# Mutating a minibinder against a CXXC motif zinc binding protein

The target is a CXXC motif containing zinc binding protein from seed plants (Spermatophyta).

Target sequence: MVKLVLKIAADLENLTNLQPQGGCDDPNFSYLFKLRCGNCGELSEKETCVSLADTVPVPHSKGSTNLVQKCKFCAREGTVTMIPGHGKPLTLEDSEAGKFVPLMQFDSRGYELVDFVFDGSWKVESVGGTKFEGVDLSAGEYAEYDEKGECPVMISNLRSTFDVVK

Starting binder: GFRRRFRRKIRREYRIVQKMREVARRIAREIEEAGGNDPELQRELEDAKREIREYRRRIQAELHEEFREWKERERRRNQ

Predicted starting complex, target first:
Amino acid sequence: MVKLVLKIAADLENLTNLQPQGGCDDPNFSYLFKLRCGNCGELSEKETCVSLADTVPVPHSKGSTNLVQKCKFCAREGTVTMIPGHGKPLTLEDSEAGKFVPLMQFDSRGYELVDFVFDGSWKVESVGGTKFEGVDLSAGEYAEYDEKGECPVMISNLRSTFDVVK
Amino acid sequence: GFRRRFRRKIRREYRIVQKMREVARRIAREIEEAGGNDPELQRELEDAKREIREYRRRIQAELHEEFREWKERERRRNQ
């Protein structure tokens, strides 16, 4: 089984420290993505939602996980377990360098994770010190005017990847 | 209203910046593939970066002035 890290990148204009509203390890932040079955290769039709607060028992085991999923096509059962403590905000410097930053790690058994969705509520701050909370990225962009900093602010070109962690 | 249209204008302007950044990123990748020491490509990258800075400065000044003018109109309406 393989550890995966979800990473994100974005173009930030006059903004820094883009992150989930409660931080990357917010127990109630829902990470949304699709599953590809590791046995048969079928991609799920709908996004799957996991959060640190939502735990379930692992079948036939004493442990717990964040998702137990049976493939609709081949019936193989797998799990996805979230591993907190590895995420960081996307800074202006990261954005300028085109870097991806980690948000969350996953121990995935039986599934590949793909197609992260920028849903939920986000926070970011302007270079002038203004805090923007409750930011909605679902349309792929966010634009606003920072009155205190007297400049426009923008988030665009949202990107994500799931990389294997050694 | 004004705020909705203004946000739309901000989005349009920064989509242009995004396209300019894609050009710069392509040049940066070409430098990497060439082993990192190509003076002509380095100059092209710096030119692209300068164009981005100049365009950003201009649109920020234009948007600031437009916002100031709107705020002045709103102030007069409340007198």

Every structure here is computed, and each gain, loss or neutral effect is an estimate, not a measurement.

## What do arginine in place of Gln60 and lysine in place of His64 do?

The modelled interaction gets stronger. On the binder's second helix, Arg60 trades packing on the target's Pro152 for Cys151 and a hydrogen bond to the Gly149 backbone. Lys64 gives up histidine's hydrogen bond to target Tyr145 but forms a salt bridge with Glu150. Positive charge plausibly suits this acidic patch, and the candidate becomes the parent sequence.

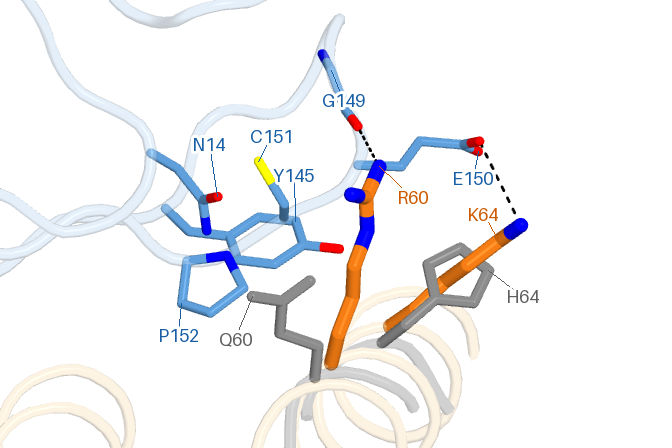
Arginine at 60 and lysine at 64 near target Gly149, Glu150 and Cys151, with old side chains gray, new ones orange and target residues blue. Each close-up shows one of several predicted models, with close polar atoms joined by dashes; only those that persist from model to model count as bonds in the text.

## How about tryptophan in place of Phe6 and valine in place of Ile10?

The pair is predicted to be deleterious. On the first helix, the larger ring keeps target Tyr145 and adds Glu144 and Pro152, but the shorter Val10 loses Tyr145 while gaining Met154. Binder Arg3 also loses its salt bridge to target Glu147. The parent sequence stays.

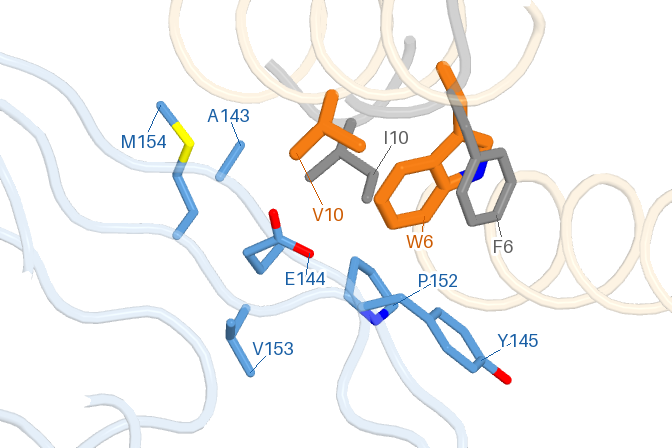
Tryptophan at 6 and valine at 10 beside target Tyr145 and Pro152.

## What follows from phenylalanine in place of Arg60 and lysine in place of Phe67?

The modelled interaction gets much weaker. Phe60 lies against target Cys151 and Pro152 but cannot hydrogen-bond to Gly149. Lys67, farther along the second helix, still touches target Tyr145 and pairs with Glu147, yet charge may be a poor substitute for a ring there.

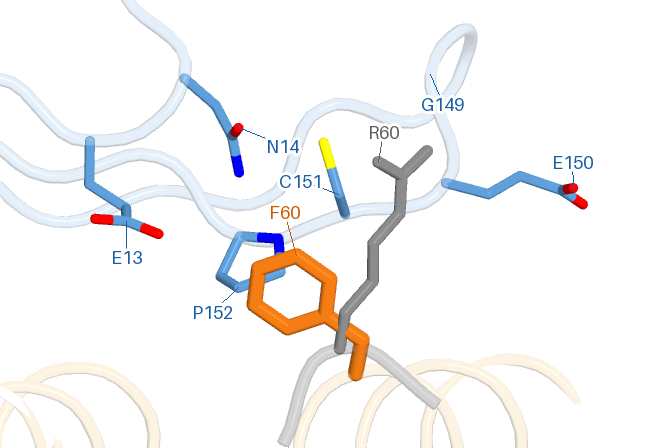
Phenylalanine at 60 near target Cys151 and Pro152.

## And methionine in place of both Gln18 and Phe67?

These mutations are predicted to be strongly deleterious, and the binder cannot be placed reliably. In the parent sequence, Gln18 on the first helix hydrogen-bonds to target Asp11, and Phe67 rests on Tyr145 and Glu147. Methionine offers neither an amide nor a flat ring.

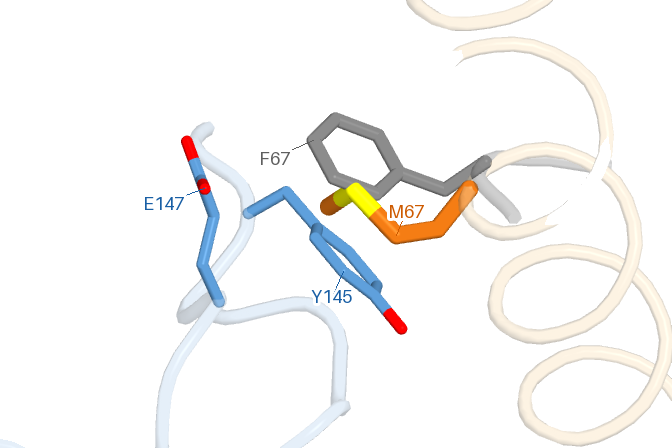
Methionine at 67, laid onto the earlier pose, beside target Tyr145 and Glu147.

## What happens with methionine in place of Arg21 and arginine in place of Leu63?

Predicted binding weakens sharply, leaving no trustworthy complex. The first helix gives up the charge that paired Arg21 with target Glu13. The second gains a charge where leucine covered target Pro152, probably a poor match for that nonpolar ring.

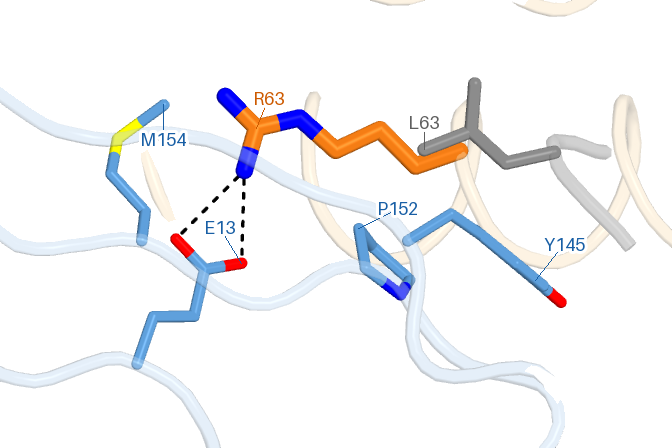
Arginine at 63 with target Tyr145, Pro152 and Met154.

## What comes of arginine in place of Gln18 and tryptophan in place of Arg25?

The combination is predicted to be beneficial and is carried forward. Arg18 leaves target Asp11 to lie along Asn157 and hydrogen-bond to it. Farther down the first helix, Arg25 had no lasting partner, whereas tryptophan settles on target Ala97 and Gly98, whose small size may leave room for a broad ring.

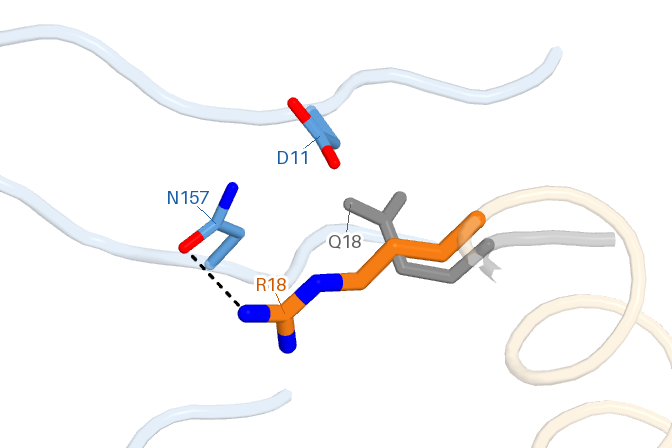
Arginine at 18 near target Asp11 and Asn157.

## How do glutamine in place of Arg56 and isoleucine in place of Leu63 fare?

A much weaker modelled interaction results. Ile63 keeps target Pro152 and adds Tyr145. However, Arg56 on the second helix formed salt bridges with target Glu13 and Glu96, and neutral glutamine only grazes Glu13. The lost charge is the likelier cause.

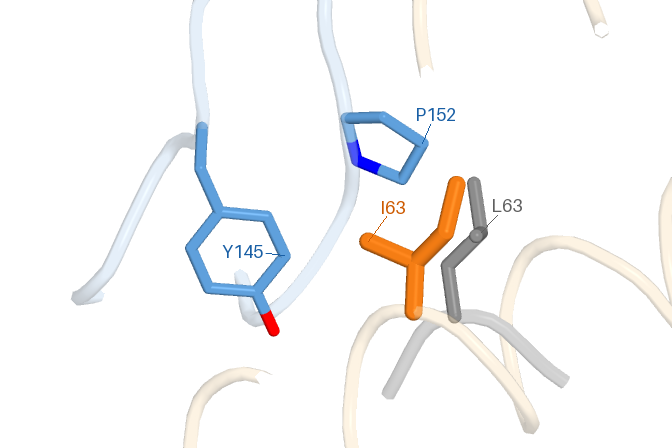
Isoleucine at 63 beside target Tyr145 and Pro152.

## What about methionine in place of Arg11 and phenylalanine in place of Arg21?

The modelled interaction gets weaker. On the first helix, Met11 covers target Ala143 and Met154 as arginine did. Phe21 finds no stable partner, giving up a salt bridge to target Asp11 and a hydrogen bond to the Ser95 backbone, so this polar site may suit a ring poorly.

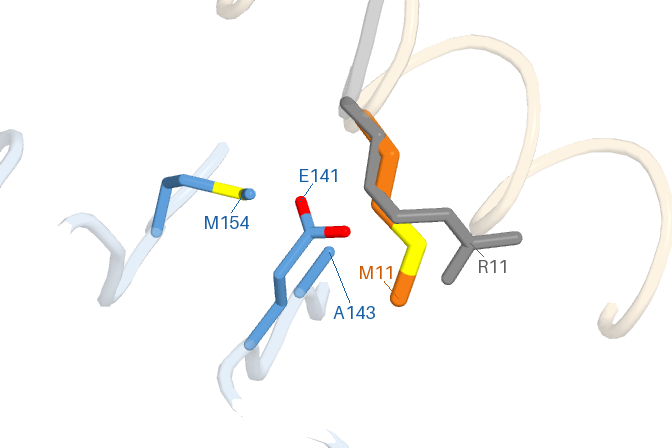
Methionine at 11 near target Glu141, Ala143 and Met154.

## Where do serine in place of Arg21 and isoleucine in place of Arg56 lead?

The predicted effect is strongly deleterious. Neither new residue keeps hold of the target, whereas the arginines paired with its Asp11, Glu13 and Glu96. Short, uncharged side chains seem ill suited to this acidic cluster.

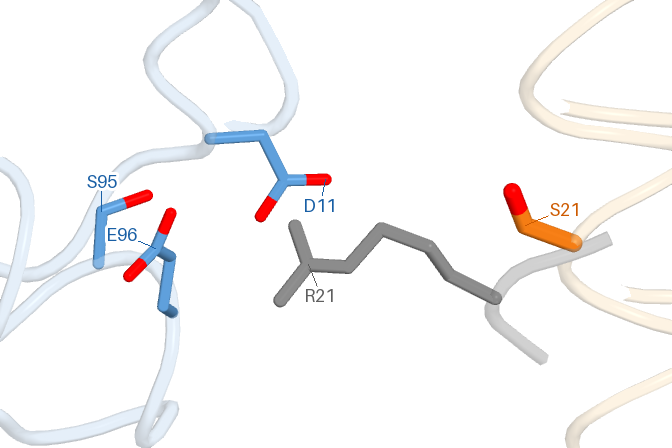
Serine at 21 with target Asp11, Ser95 and Glu96.

## What do aspartate in place of Arg11 and phenylalanine in place of Arg56 bring?

Modelled binding falls steeply, with no dependable placement. Aspartate lacks the long stem that lay on target Ala143 and Met154, and may be repelled by nearby Glu141. Phenylalanine cannot replace the salt bridges at 56.

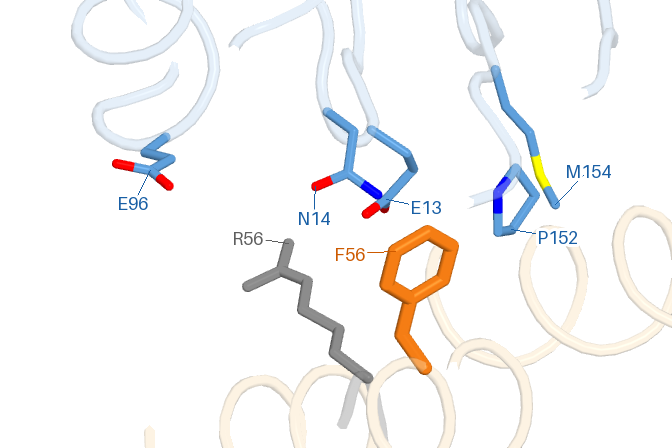
Phenylalanine at 56 with target Glu13 and Glu96.

## And threonine in place of Ile10 with glycine in place of Tyr14?

This candidate is predicted to be far weaker, and its position is uncertain. Ile10 sat on target Ala143, Tyr145 and Pro152. Tyr14, a turn away, covered Glu13, Pro152 and Met154 and hydrogen-bonded to Asn14. The mutations remove much of that nonpolar bulk, and glycine may also loosen the helix.

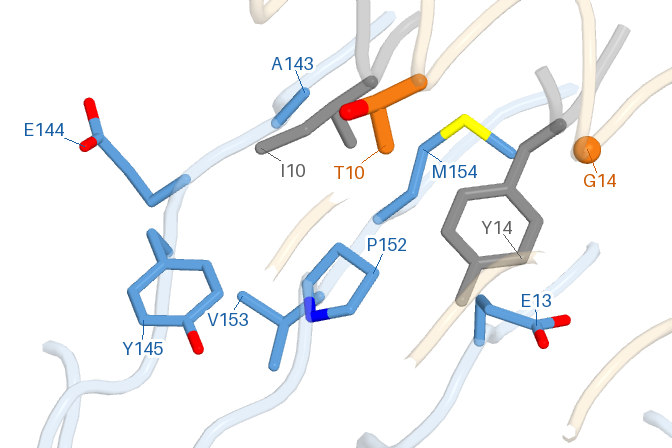
Threonine at 10 and glycine at 14 with target Tyr145, Pro152 and Met154.

## What results from valine in place of Tyr14 and glutamine in place of Val17?

The predicted effect is about neutral, so the parent sequence stays. Val14 keeps target Glu13 and Met154 but loses Pro152 and Asn14, while Gln17 drops valine's faint contact with Glu13. New salt bridges, including binder Arg11 to target Glu141 and Arg18 to Glu13, may compensate.

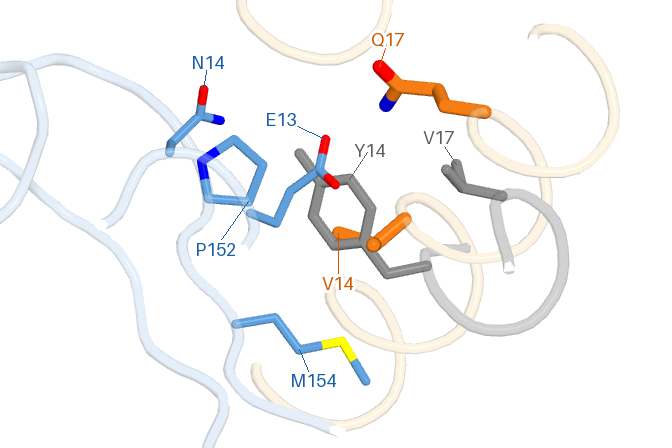
Valine at 14 and glutamine at 17 near target Glu13 and Met154.

## How do proline in place of Ile16 and glutamate in place of Arg60 play out?

The modelled interaction gets stronger, making this the parent sequence. Glu60 leaves target Cys151, keeps Pro152 and hydrogen-bonds to Asn14, despite the like charge of Glu13 nearby. Binder Arg11 and Arg21 gain salt bridges to target Glu141 and Glu13, respectively. Position 16 stays clear of the target, and proline usually strains a helix, so the contacts leave its role unexplained.

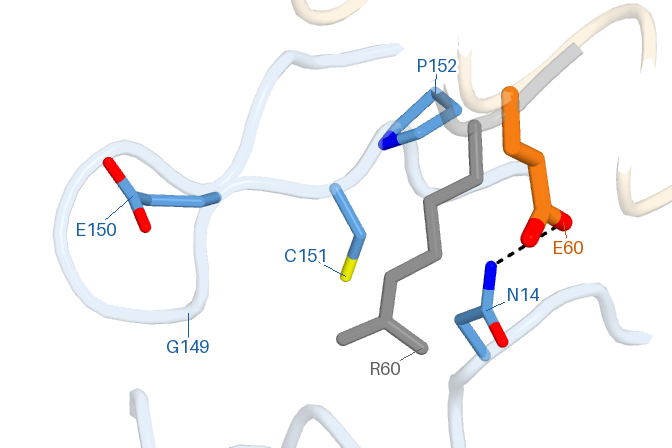
Glutamate at 60 near target Asn14 and Pro152.

## What of phenylalanine in place of Tyr14 and histidine in place of Trp25?

Together they are predicted to be deleterious. Lacking the hydroxyl, Phe14 loses the hydrogen bond to target Asn14, and it also leaves Met154. His25 keeps tryptophan's hydrogen bond to the target's Glu96 backbone, but its smaller ring no longer covers Glu96, Ala97 and Gly98.

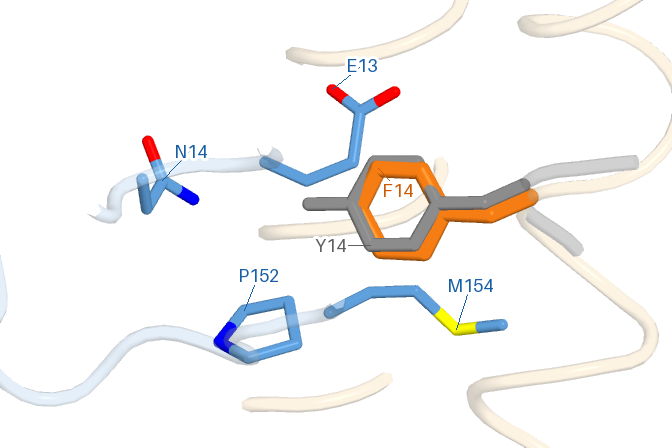
Phenylalanine at 14 near target Asn14, Pro152 and Met154.

## What happens with tryptophan in place of Phe6 and arginine in place of Tyr14?

The modelled interaction becomes far weaker, with no credible arrangement of the chains. Tryptophan adds bulk where Phe6 met target Tyr145, and arginine brings charge where tyrosine covered Pro152 and Met154. Either could disturb the fit.

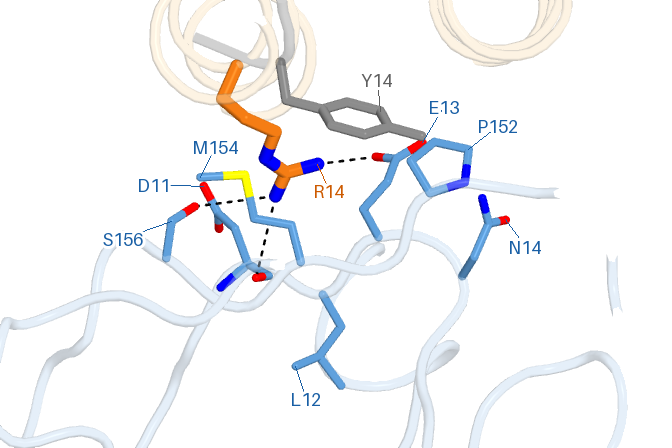
Arginine at 14 with target Glu13, Pro152 and Met154.

## How about lysine in place of Arg7 and glutamine in place of Arg18?

Predicted binding is essentially unchanged, and the parent sequence is kept. Lys7 on the first helix preserves the salt bridge to target Glu144, though not the packing. Gln18 leaves target Asn157 and only brushes Asp11, which suggests that Arg18 contributes little here.

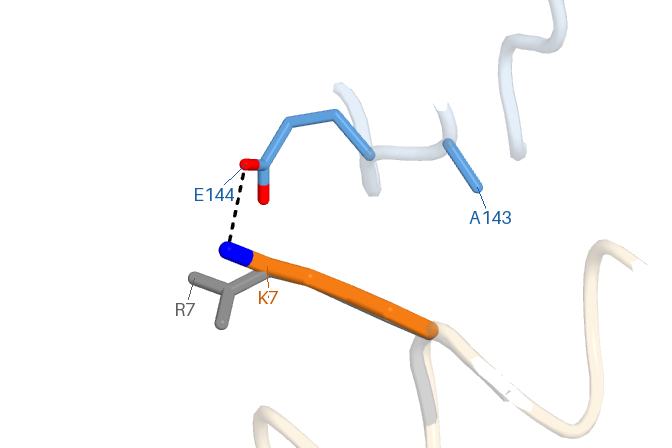
Lysine at 7 beside target Ala143 and Glu144.

## What follows from phenylalanine in place of Arg56 and glutamine in place of Glu60?

The pair is predicted to be strongly deleterious. Phe56 touches target Glu13 but forfeits the salt bridges to it and Glu96. Gln60 removes the like-charge pairing and stays on target Pro152, but loses the hydrogen bond to Asn14.

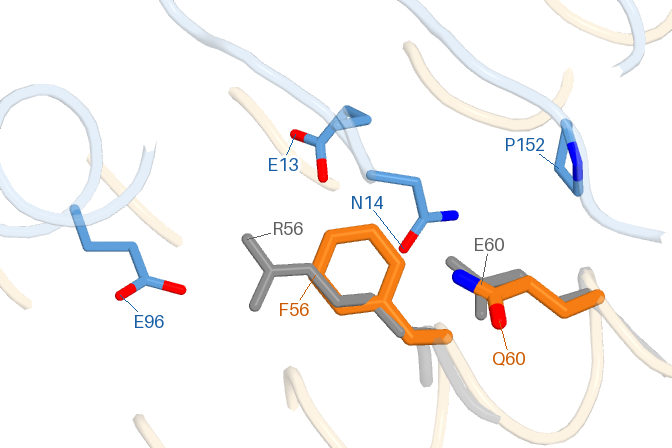
Phenylalanine at 56 and glutamine at 60 near target Glu13, Asn14 and Glu96.

## What do asparagine in place of Ile10 and leucine in place of Tyr14 do?

The modelled interaction weakens greatly. Polar Asn10 only skims target Ala143, Glu144, Pro152 and Val153, and Leu14 retains just Glu13. Poorer coverage of the target's nonpolar strand surface probably accounts for the loss.

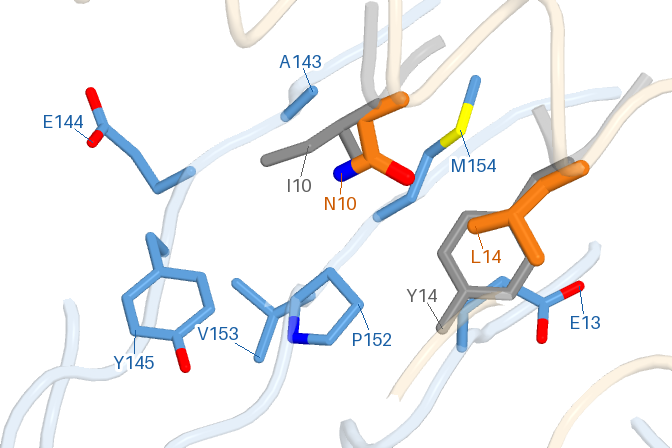
Asparagine at 10 and leucine at 14 near target Ala143, Pro152 and Met154.

## What does this target want from a binder?

The best candidate carries Pro16, Arg18, Trp25, Glu60 and Lys64. It is predicted to bind far more strongly than the starting design, with a confidently modelled interface.

Final binder: GFRRRFRRKIRREYRPVRKMREVAWRIAREIEEAGGNDPELQRELEDAKREIREYRRRIEAELKEEFREWKERERRRNQ

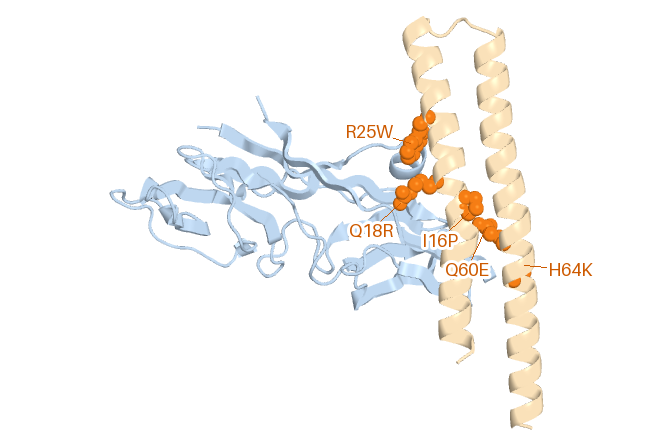
The final complex, with the target pale blue, the binder pale orange and side chains that differ from the start as orange spheres.

Because mutations came in pairs, each position's role is an inference. The predictions favor a nonpolar core of binder Phe6, Ile10, Tyr14, Leu63 and Phe67 over the target's Ala143, Tyr145, Pro152 and Met154. Tyrosine at 14 also reaches target Asn14, although valine is tolerated alongside Gln17. A broad ring at 25 appears to suit target Ala97 and Gly98.

Around that core they favor long, positive side chains: Arg21 and Arg56 for the target's Asp11, Glu13 and Glu96, Arg11 for Glu141, arginine or lysine at 7 for Glu144, and Lys64 for Glu150. Position 18 looks more forgiving, and Glu60 shows that an acid can fit where it finds a hydrogen bond partner.

They disfavor removing the charge at 21 or 56, putting smaller or polar residues at 10, replacing the ring at 67, and placing arginine at 14 or 63.